Engineer: What is the target, and where does the binder sit?

Analyst: It is a bacterial acylphosphatase. The binder, an antibody Fv, sits against a helix and the neighbouring loop and strand. Every structure and outcome here is computed from models of the complex, not measured.

Engineer: The target sequence is: MRRSGKGCCFIVKNSTTDALRVIVSGRVQGVAFRYATQEQAARLGLGGWVRNLPDGRVEAFFTGPKQALEEILAWCWSGPRLASVTKVEHEWRTAESAPGGFRITG

The starting Fv is: VH: QVQLQQSAAELARPGASVKMSCKASGYRFALRMLHWIKQRPGQGLEWIGYIQPLVDDIEYNQKFRDKTTLTADKSSSTAYMQLSSLTSEDSAVYYCARTDLEHRSFDYWGQGTLVTVSA VL: QAVVTQESALTTSPGETVTLTCRSSTGAVTEDHNANWVQEKPDHLFTGLIGGTSNRFPGVPARFSGSLIGDKAALTITGAQTEDEAIYFCALRYDKRTVFGGGTKLTVL

This is the structural model for those sequences.
């Protein structure tokens, strides 16, 4: 820990980032969709989460650069090899940046 | 500016094969599906299939599965369709068309490639 | 195997409102069919108008709108113009596959 002036060069960060929420329909549960989503999100440097919904759909929330979000949206329409995606509902948002990567939450 | 530039017209004999191209510019080629559509004179549109270059997701209309082969080259932003074992029924204009990212609906079309099959 | 049906021809006049329809042989057209309207003008000039049932693509004039009416998809032209004379195709999506309607030739007199 340095003794240099505590207020010097200290910036209170309050950053936001682009975000994308999707709901994916089709044969999308039981086909490794959540695992594949986590793998793609990691490759693209995206934060957020993915979960199975009780009605058989998959819901995901991604945070990061707009170009990476566009790429994950395109990927969601195809999914992993065993999936058969019939619909992707989407919502563009902003979110507060947070450390923590991408998680499967349910 | 989005543009889909298709290759020149083809004149071919029955039994031959032709391969046409669709060169994309003005957008990220790998992220959008590219579809192929057939239009015979005086007739409507028949959907042939699509390729999604990001993961090579390919789907064919069953009618064309043994007739057509779809490929893409991401490095040149070019999609290809090969028609094999040509007959007079293959004489048509063939279009490539892109879909939008969010709804997968056709937004931009190429100018078409005329294929004429004659003995 | 789905069949998509459109009126073969319609005639309207400049300033009038005209509605083109798109029916599925499998039943009612829903949002999942992702109704998509495409305009063909002379010399094979194809332009997308509407995707996702009602979403107008950039640059498409506001007089074009898409909707579901009853069990059909619909394209409405409010205040038709002479340059709207064209053939209009609808496309419906069934899972990963697309089926085009036969097209409607719109004449504006």

Analyst: H: and L: mark the binder's heavy and light chains, each numbered sequentially; target residues have no prefix. Each trial mutates the parent, the best design so far, and mutations carry forward only if the variant outranks it.

Engineer: Trial 1 pairs H:R28Y with H:L54V. What do the original residues touch, and what happens?

Analyst: H:R28, in CDR-H1, forms a salt bridge with E71 and hydrogen-bonds to the Q67 backbone. H:L54, in CDR-H2, rests against the helix at E71, A74 and W75. The variant ranks far lower. No reliable pose emerges, and neither mutation can be blamed alone.

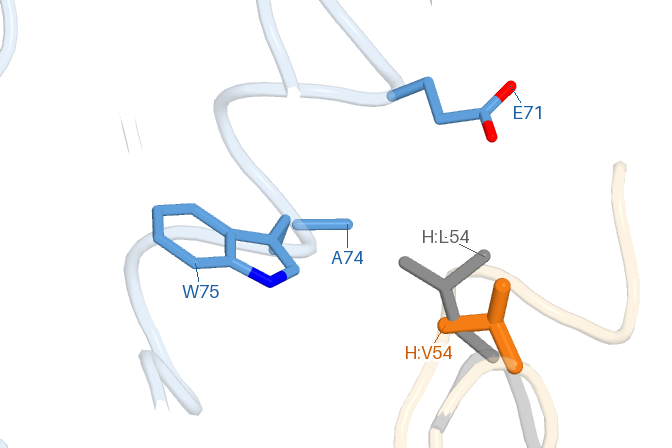
H:L54V is overlaid on the parent's pose near E71, A74 and W75, with the old side chain gray, the new orange and target residues blue. Dashes in these pictures mark polar contacts in a single prediction; only those that persist from model to model count as bonds in the text.

Engineer: Trial 2 combines H:L54V with H:D57T, replacing an aspartate that hydrogen-bonds to S78.

Analyst: It ranks worse. Valine keeps only E71, and threonine just grazes S78. Either loss could contribute.

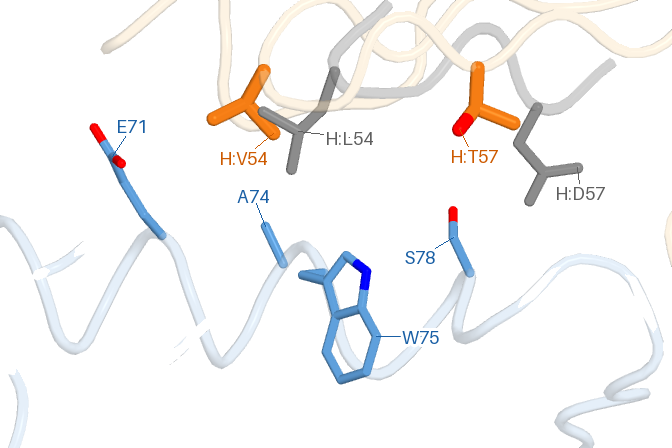
H:L54V and H:D57T are shown with E71, A74, W75 and S78.

Engineer: Trial 3 makes H:L54K and, in CDR-L3, L:D95S, where the aspartate brushes T86.

Analyst: Predicted affinity falls sharply. Serine still brushes T86. Lysine gains a salt bridge with E71 but gives up leucine's packing and approaches the positive R43, which may outweigh that gain.

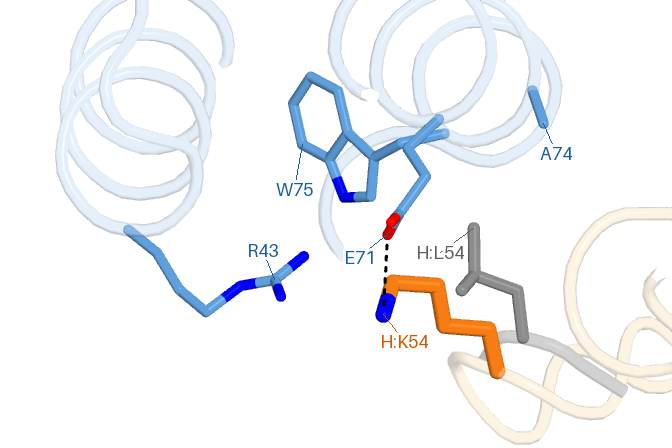
H:L54K is shown with R43, E71, A74 and W75.

Engineer: What about H:L54I alone in trial 4, at the same helix contact?

Analyst: It ranks lower. Like valine, isoleucine keeps E71 but misses A74 and W75, and H:L101 also loses its helix packing. Since isoleucine matches leucine in size, branching next to the backbone probably fits poorly here.

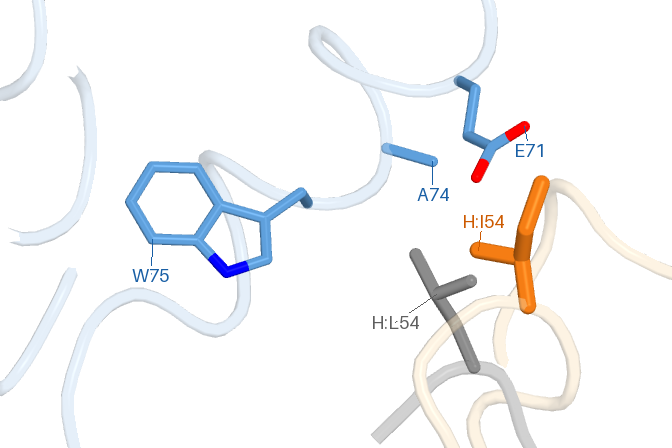
H:L54I is shown with E71, A74 and W75.

Engineer: Trial 5 makes H:L31F and H:M33L in CDR-H1. H:L31 nestles against E70, E71 and A74, while H:M33 has no lasting contact.

Analyst: The pair is predicted to be strongly deleterious. Phenylalanine might crowd the helix, but without a dependable pose that is a guess.

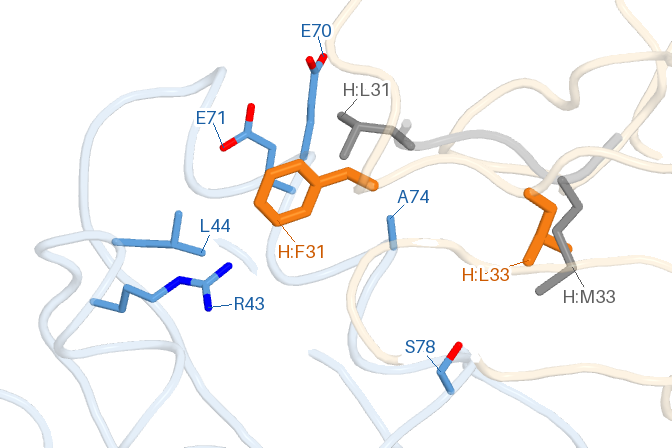
H:L31F and H:M33L are shown with E70, E71, A74 and S78.

Engineer: Trial 6 changes only that unengaged methionine, with H:M33F.

Analyst: It ranks higher and becomes the parent. Phenylalanine lies against W77, and the broad contact between aromatic rings is the likely benefit. H:Q52 gains hydrogen bonds to S78 and the A74 backbone, and H:R28 a salt bridge with E70, although H:L101 and H:E102 lose some packing.

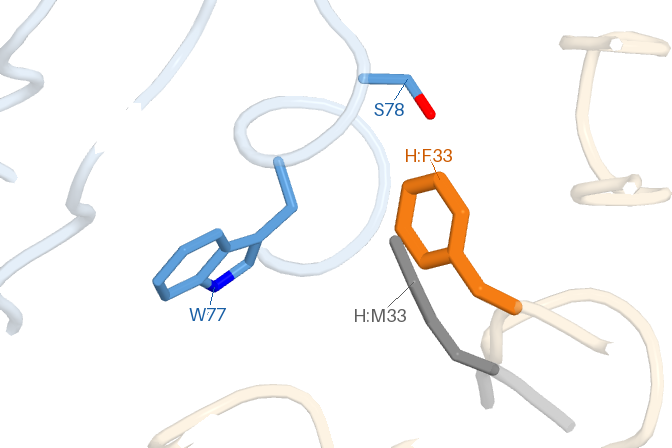
H:M33F is shown with W77 and S78.

Engineer: Trial 7 makes H:E102D, in CDR-H3, and L:D95E. In this parent, H:E102 skims W77 and L:D95 hydrogen-bonds to S84.

Analyst: Predicted affinity rises, and both carry forward. H:D102 packs against H90 and hydrogen-bonds to it, while L:E95 lies against T86. L:D32 regains a salt bridge with K87, and H:L101 a backbone hydrogen bond to W77. Charge is unchanged, so side-chain reach probably matters, though either mutation could be responsible.

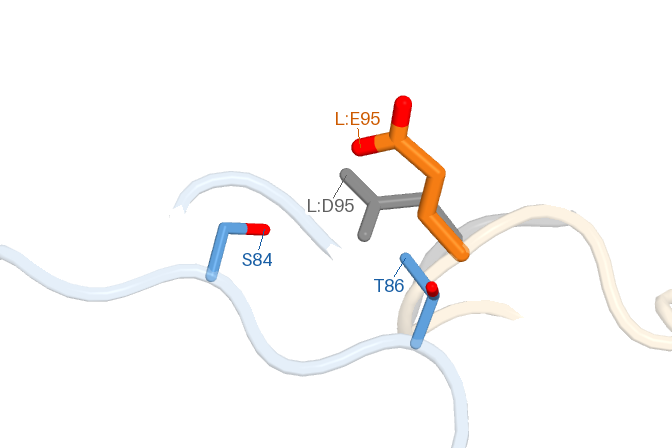
L:D95E is shown with S84 and T86, the earlier binder overlaid on the new pose.

Engineer: Trial 8 combines H:R28Y with H:D102A. The arginine now engages Q67, E70 and E71, and the aspartate holds H90.

Analyst: This ranks far worse. Tyrosine touches E71 without any salt bridge, and alanine cannot make the H90 hydrogen bond. Losing polar anchors on both helix and strand is a plausible cause.

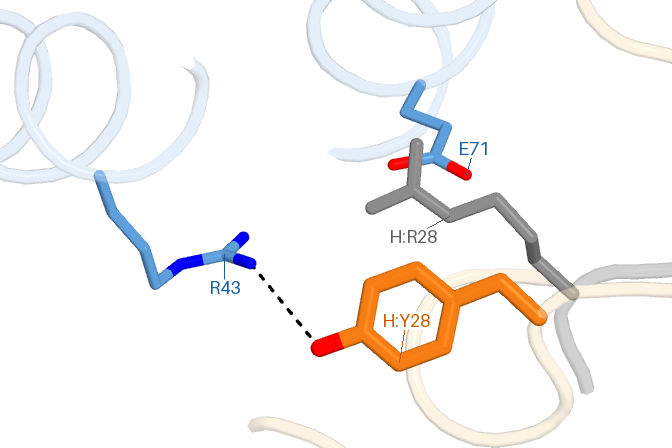
H:R28Y is shown with R43 and E71, the earlier binder overlaid on the new pose.

Engineer: Trial 9 makes H:L101I and H:H103F. The leucine touches A74 and hydrogen-bonds through its backbone to W77, which the histidine hardly reaches.

Analyst: They are predicted to weaken binding. Isoleucine shifts to E70 and L73, dropping the backbone bond. Phenylalanine meets W77, but H:R104 loses its contact there, and H:D102 loses its H90 hydrogen bond. The new packing seems to cost its neighbours too much.

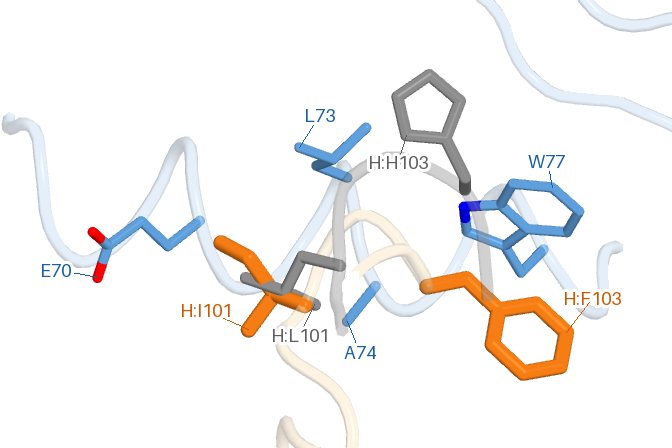
H:L101I and H:H103F are shown with E70, L73, A74 and W77.

Engineer: How does H:L54S fare in trial 10, replacing the leucine against E71, A74 and W75?

Analyst: It ranks far lower. Serine makes no stable contact, and H:Q52 loses its bond to A74. A small polar side chain probably leaves this nonpolar patch uncovered.

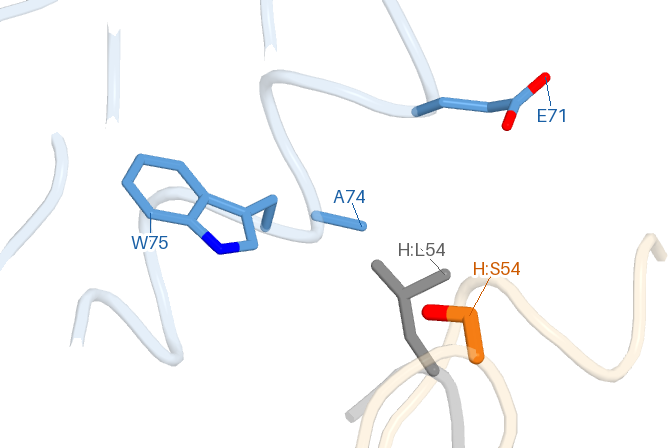
H:L54S is shown with E71, A74 and W75.

Engineer: Trial 11 pairs H:Q52N with H:S105D. The glutamine hydrogen-bonds to S78 and the A74 backbone; the serine has no persistent contact.

Analyst: The variant ranks better and is the new parent. Asparagine keeps both bonds, and H:D105 stays unengaged. H:H103 now meets H90 and H:L101 meets E70, while H:R28 loses its Q67 bond. A shorter amide may make the same bonds with less flexibility to lose, but an indirect effect of H:D105 is also possible.

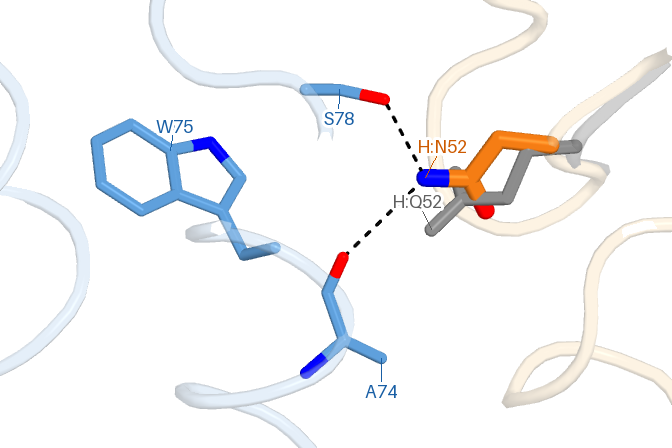
H:Q52N is shown with A74, W75 and S78.

Engineer: Trial 12 is H:L31T, where leucine covers E70, E71 and A74.

Analyst: Predicted affinity falls. Threonine only grazes A74, and H:H103 loses its H90 packing. Threonine is probably too short and polar to substitute.

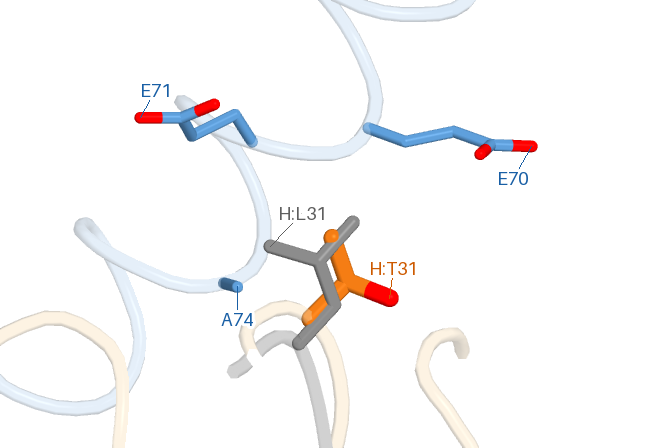
H:L31T is shown with E70, E71 and A74.

Engineer: Trial 13 makes H:D102E and H:R104G, at residues contacting H90 and W77 respectively.

Analyst: It ranks worse. Glutamate makes only glancing contacts, with no H90 hydrogen bond, and glycine scarcely touches W77. H:N52 also loses its A74 bond. Both the longer acid and the missing arginine side chain may loosen the fit.

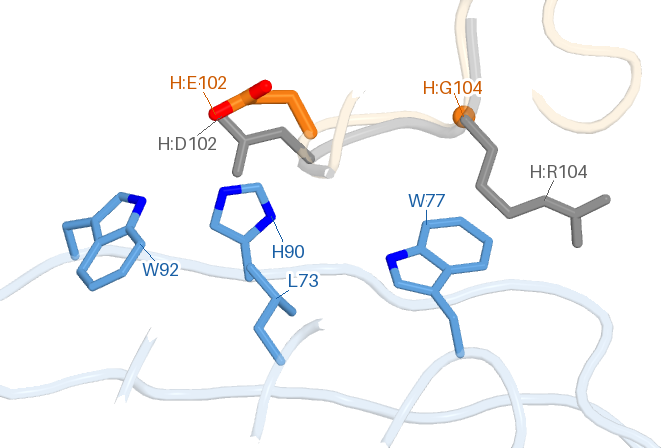
H:D102E and H:R104G are shown with L73, W77, H90 and W92.

Engineer: Trial 14 combines H:N52F and H:D102S, replacing the hydrogen-bond partner of A74 and S78, and that of H90.

Analyst: This is predicted to weaken binding greatly. The pose is too uncertain to read contacts from. Phenylalanine cannot make asparagine's side-chain hydrogen bonds, which may be part of the cause.

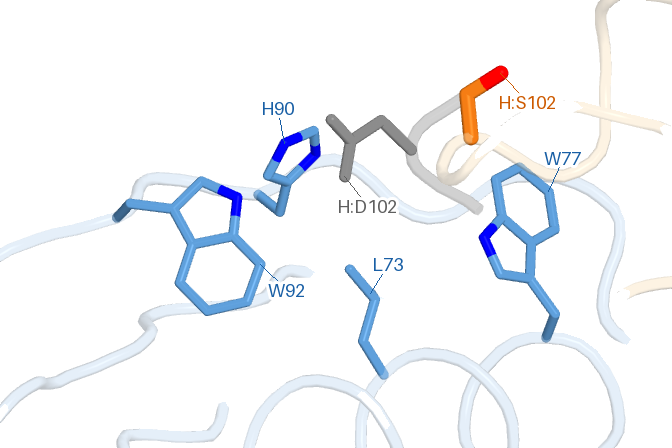
H:D102S is overlaid on the parent's pose near L73, W77, H90 and W92.

Engineer: Trial 15 is H:V55Y, where valine lightly touches W75 and S78.

Analyst: It ranks far lower. Tyrosine hydrogen-bonds to Q40 and leans on W75, but H:L31, H:N52 and H:L54 all lose contacts with A74. Its bulk may lever the loops off the helix.

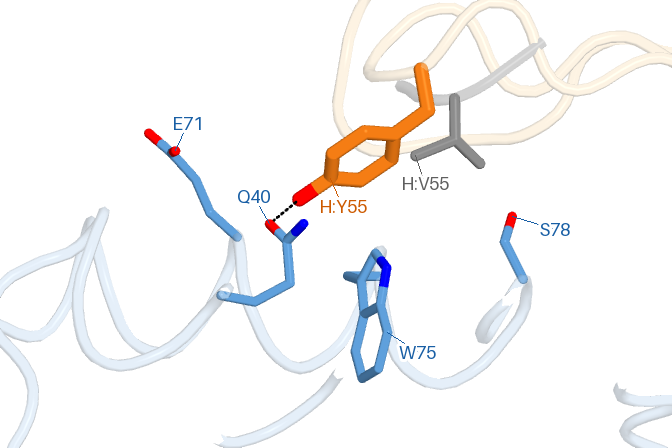
H:V55Y is shown with Q40, E71, W75 and S78.

Engineer: Trial 16 is H:R28K, at the salt bridge with E71.

Analyst: Predicted affinity drops steeply, with no trustworthy pose to explain why. Charge alone seems insufficient; arginine's reach or its forked, hydrogen-bonding tip may matter.

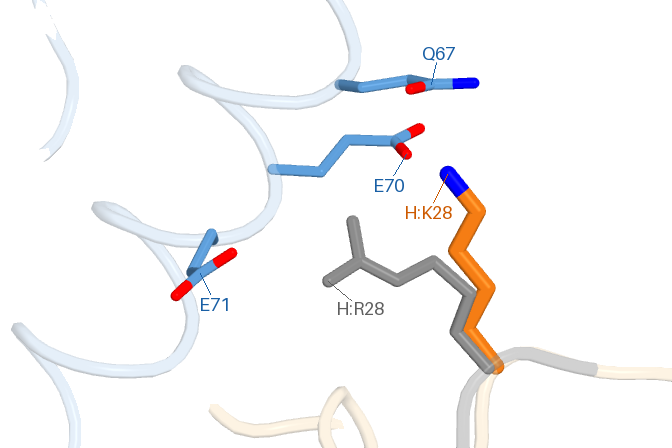
H:R28K is overlaid on the parent's pose near Q67, E70 and E71.

Engineer: Which design is best overall?

Analyst: The one from trial 11, carrying H:M33F, H:Q52N, H:E102D, H:S105D and L:D95E. It ranks far higher than the start, and its interface is modelled with confidence. Its sequence is: VH: QVQLQQSAAELARPGASVKMSCKASGYRFALRFLHWIKQRPGQGLEWIGYINPLVDDIEYNQKFRDKTTLTADKSSSTAYMQLSSLTSEDSAVYYCARTDLDHRDFDYWGQGTLVTVSA VL: QAVVTQESALTTSPGETVTLTCRSSTGAVTEDHNANWVQEKPDHLFTGLIGGTSNRFPGVPARFSGSLIGDKAALTITGAQTEDEAIYFCALRYEKRTVFGGGTKLTVL

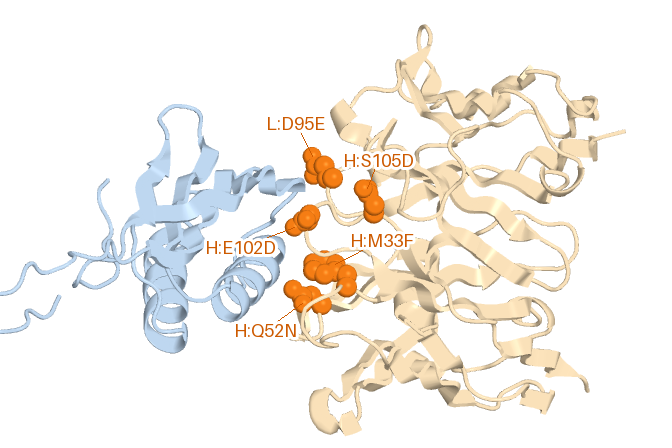
The whole final complex shows the target in pale blue, the binder in pale orange and side chains that differ from the start as orange spheres.

Engineer: So what does this target want from a binder?

Analyst: The predictions favor a close fit around A74 on the helix: leucines at H:31, H:54 and H:101, an amide at H:52 bonding to S78 and the A74 backbone, and H:D57 also engaging S78. They favor arginine at H:28 facing E71, and phenylalanine at H:33 joining H:R104 against W77. Along the strand, the preferred design has a short acid at H:102 and H:H103 meeting H90, L:D32 pairing with K87, and L:E95 against T86, though no trial isolates these.

The predictions disfavor shortened or beta-branched replacements for H:L31 and H:L54, lysine at H:28, tyrosine at H:55, and combinations that give up the H90 hydrogen bond. Above all, they suggest avoiding new contacts that come at the expense of the fit around A74.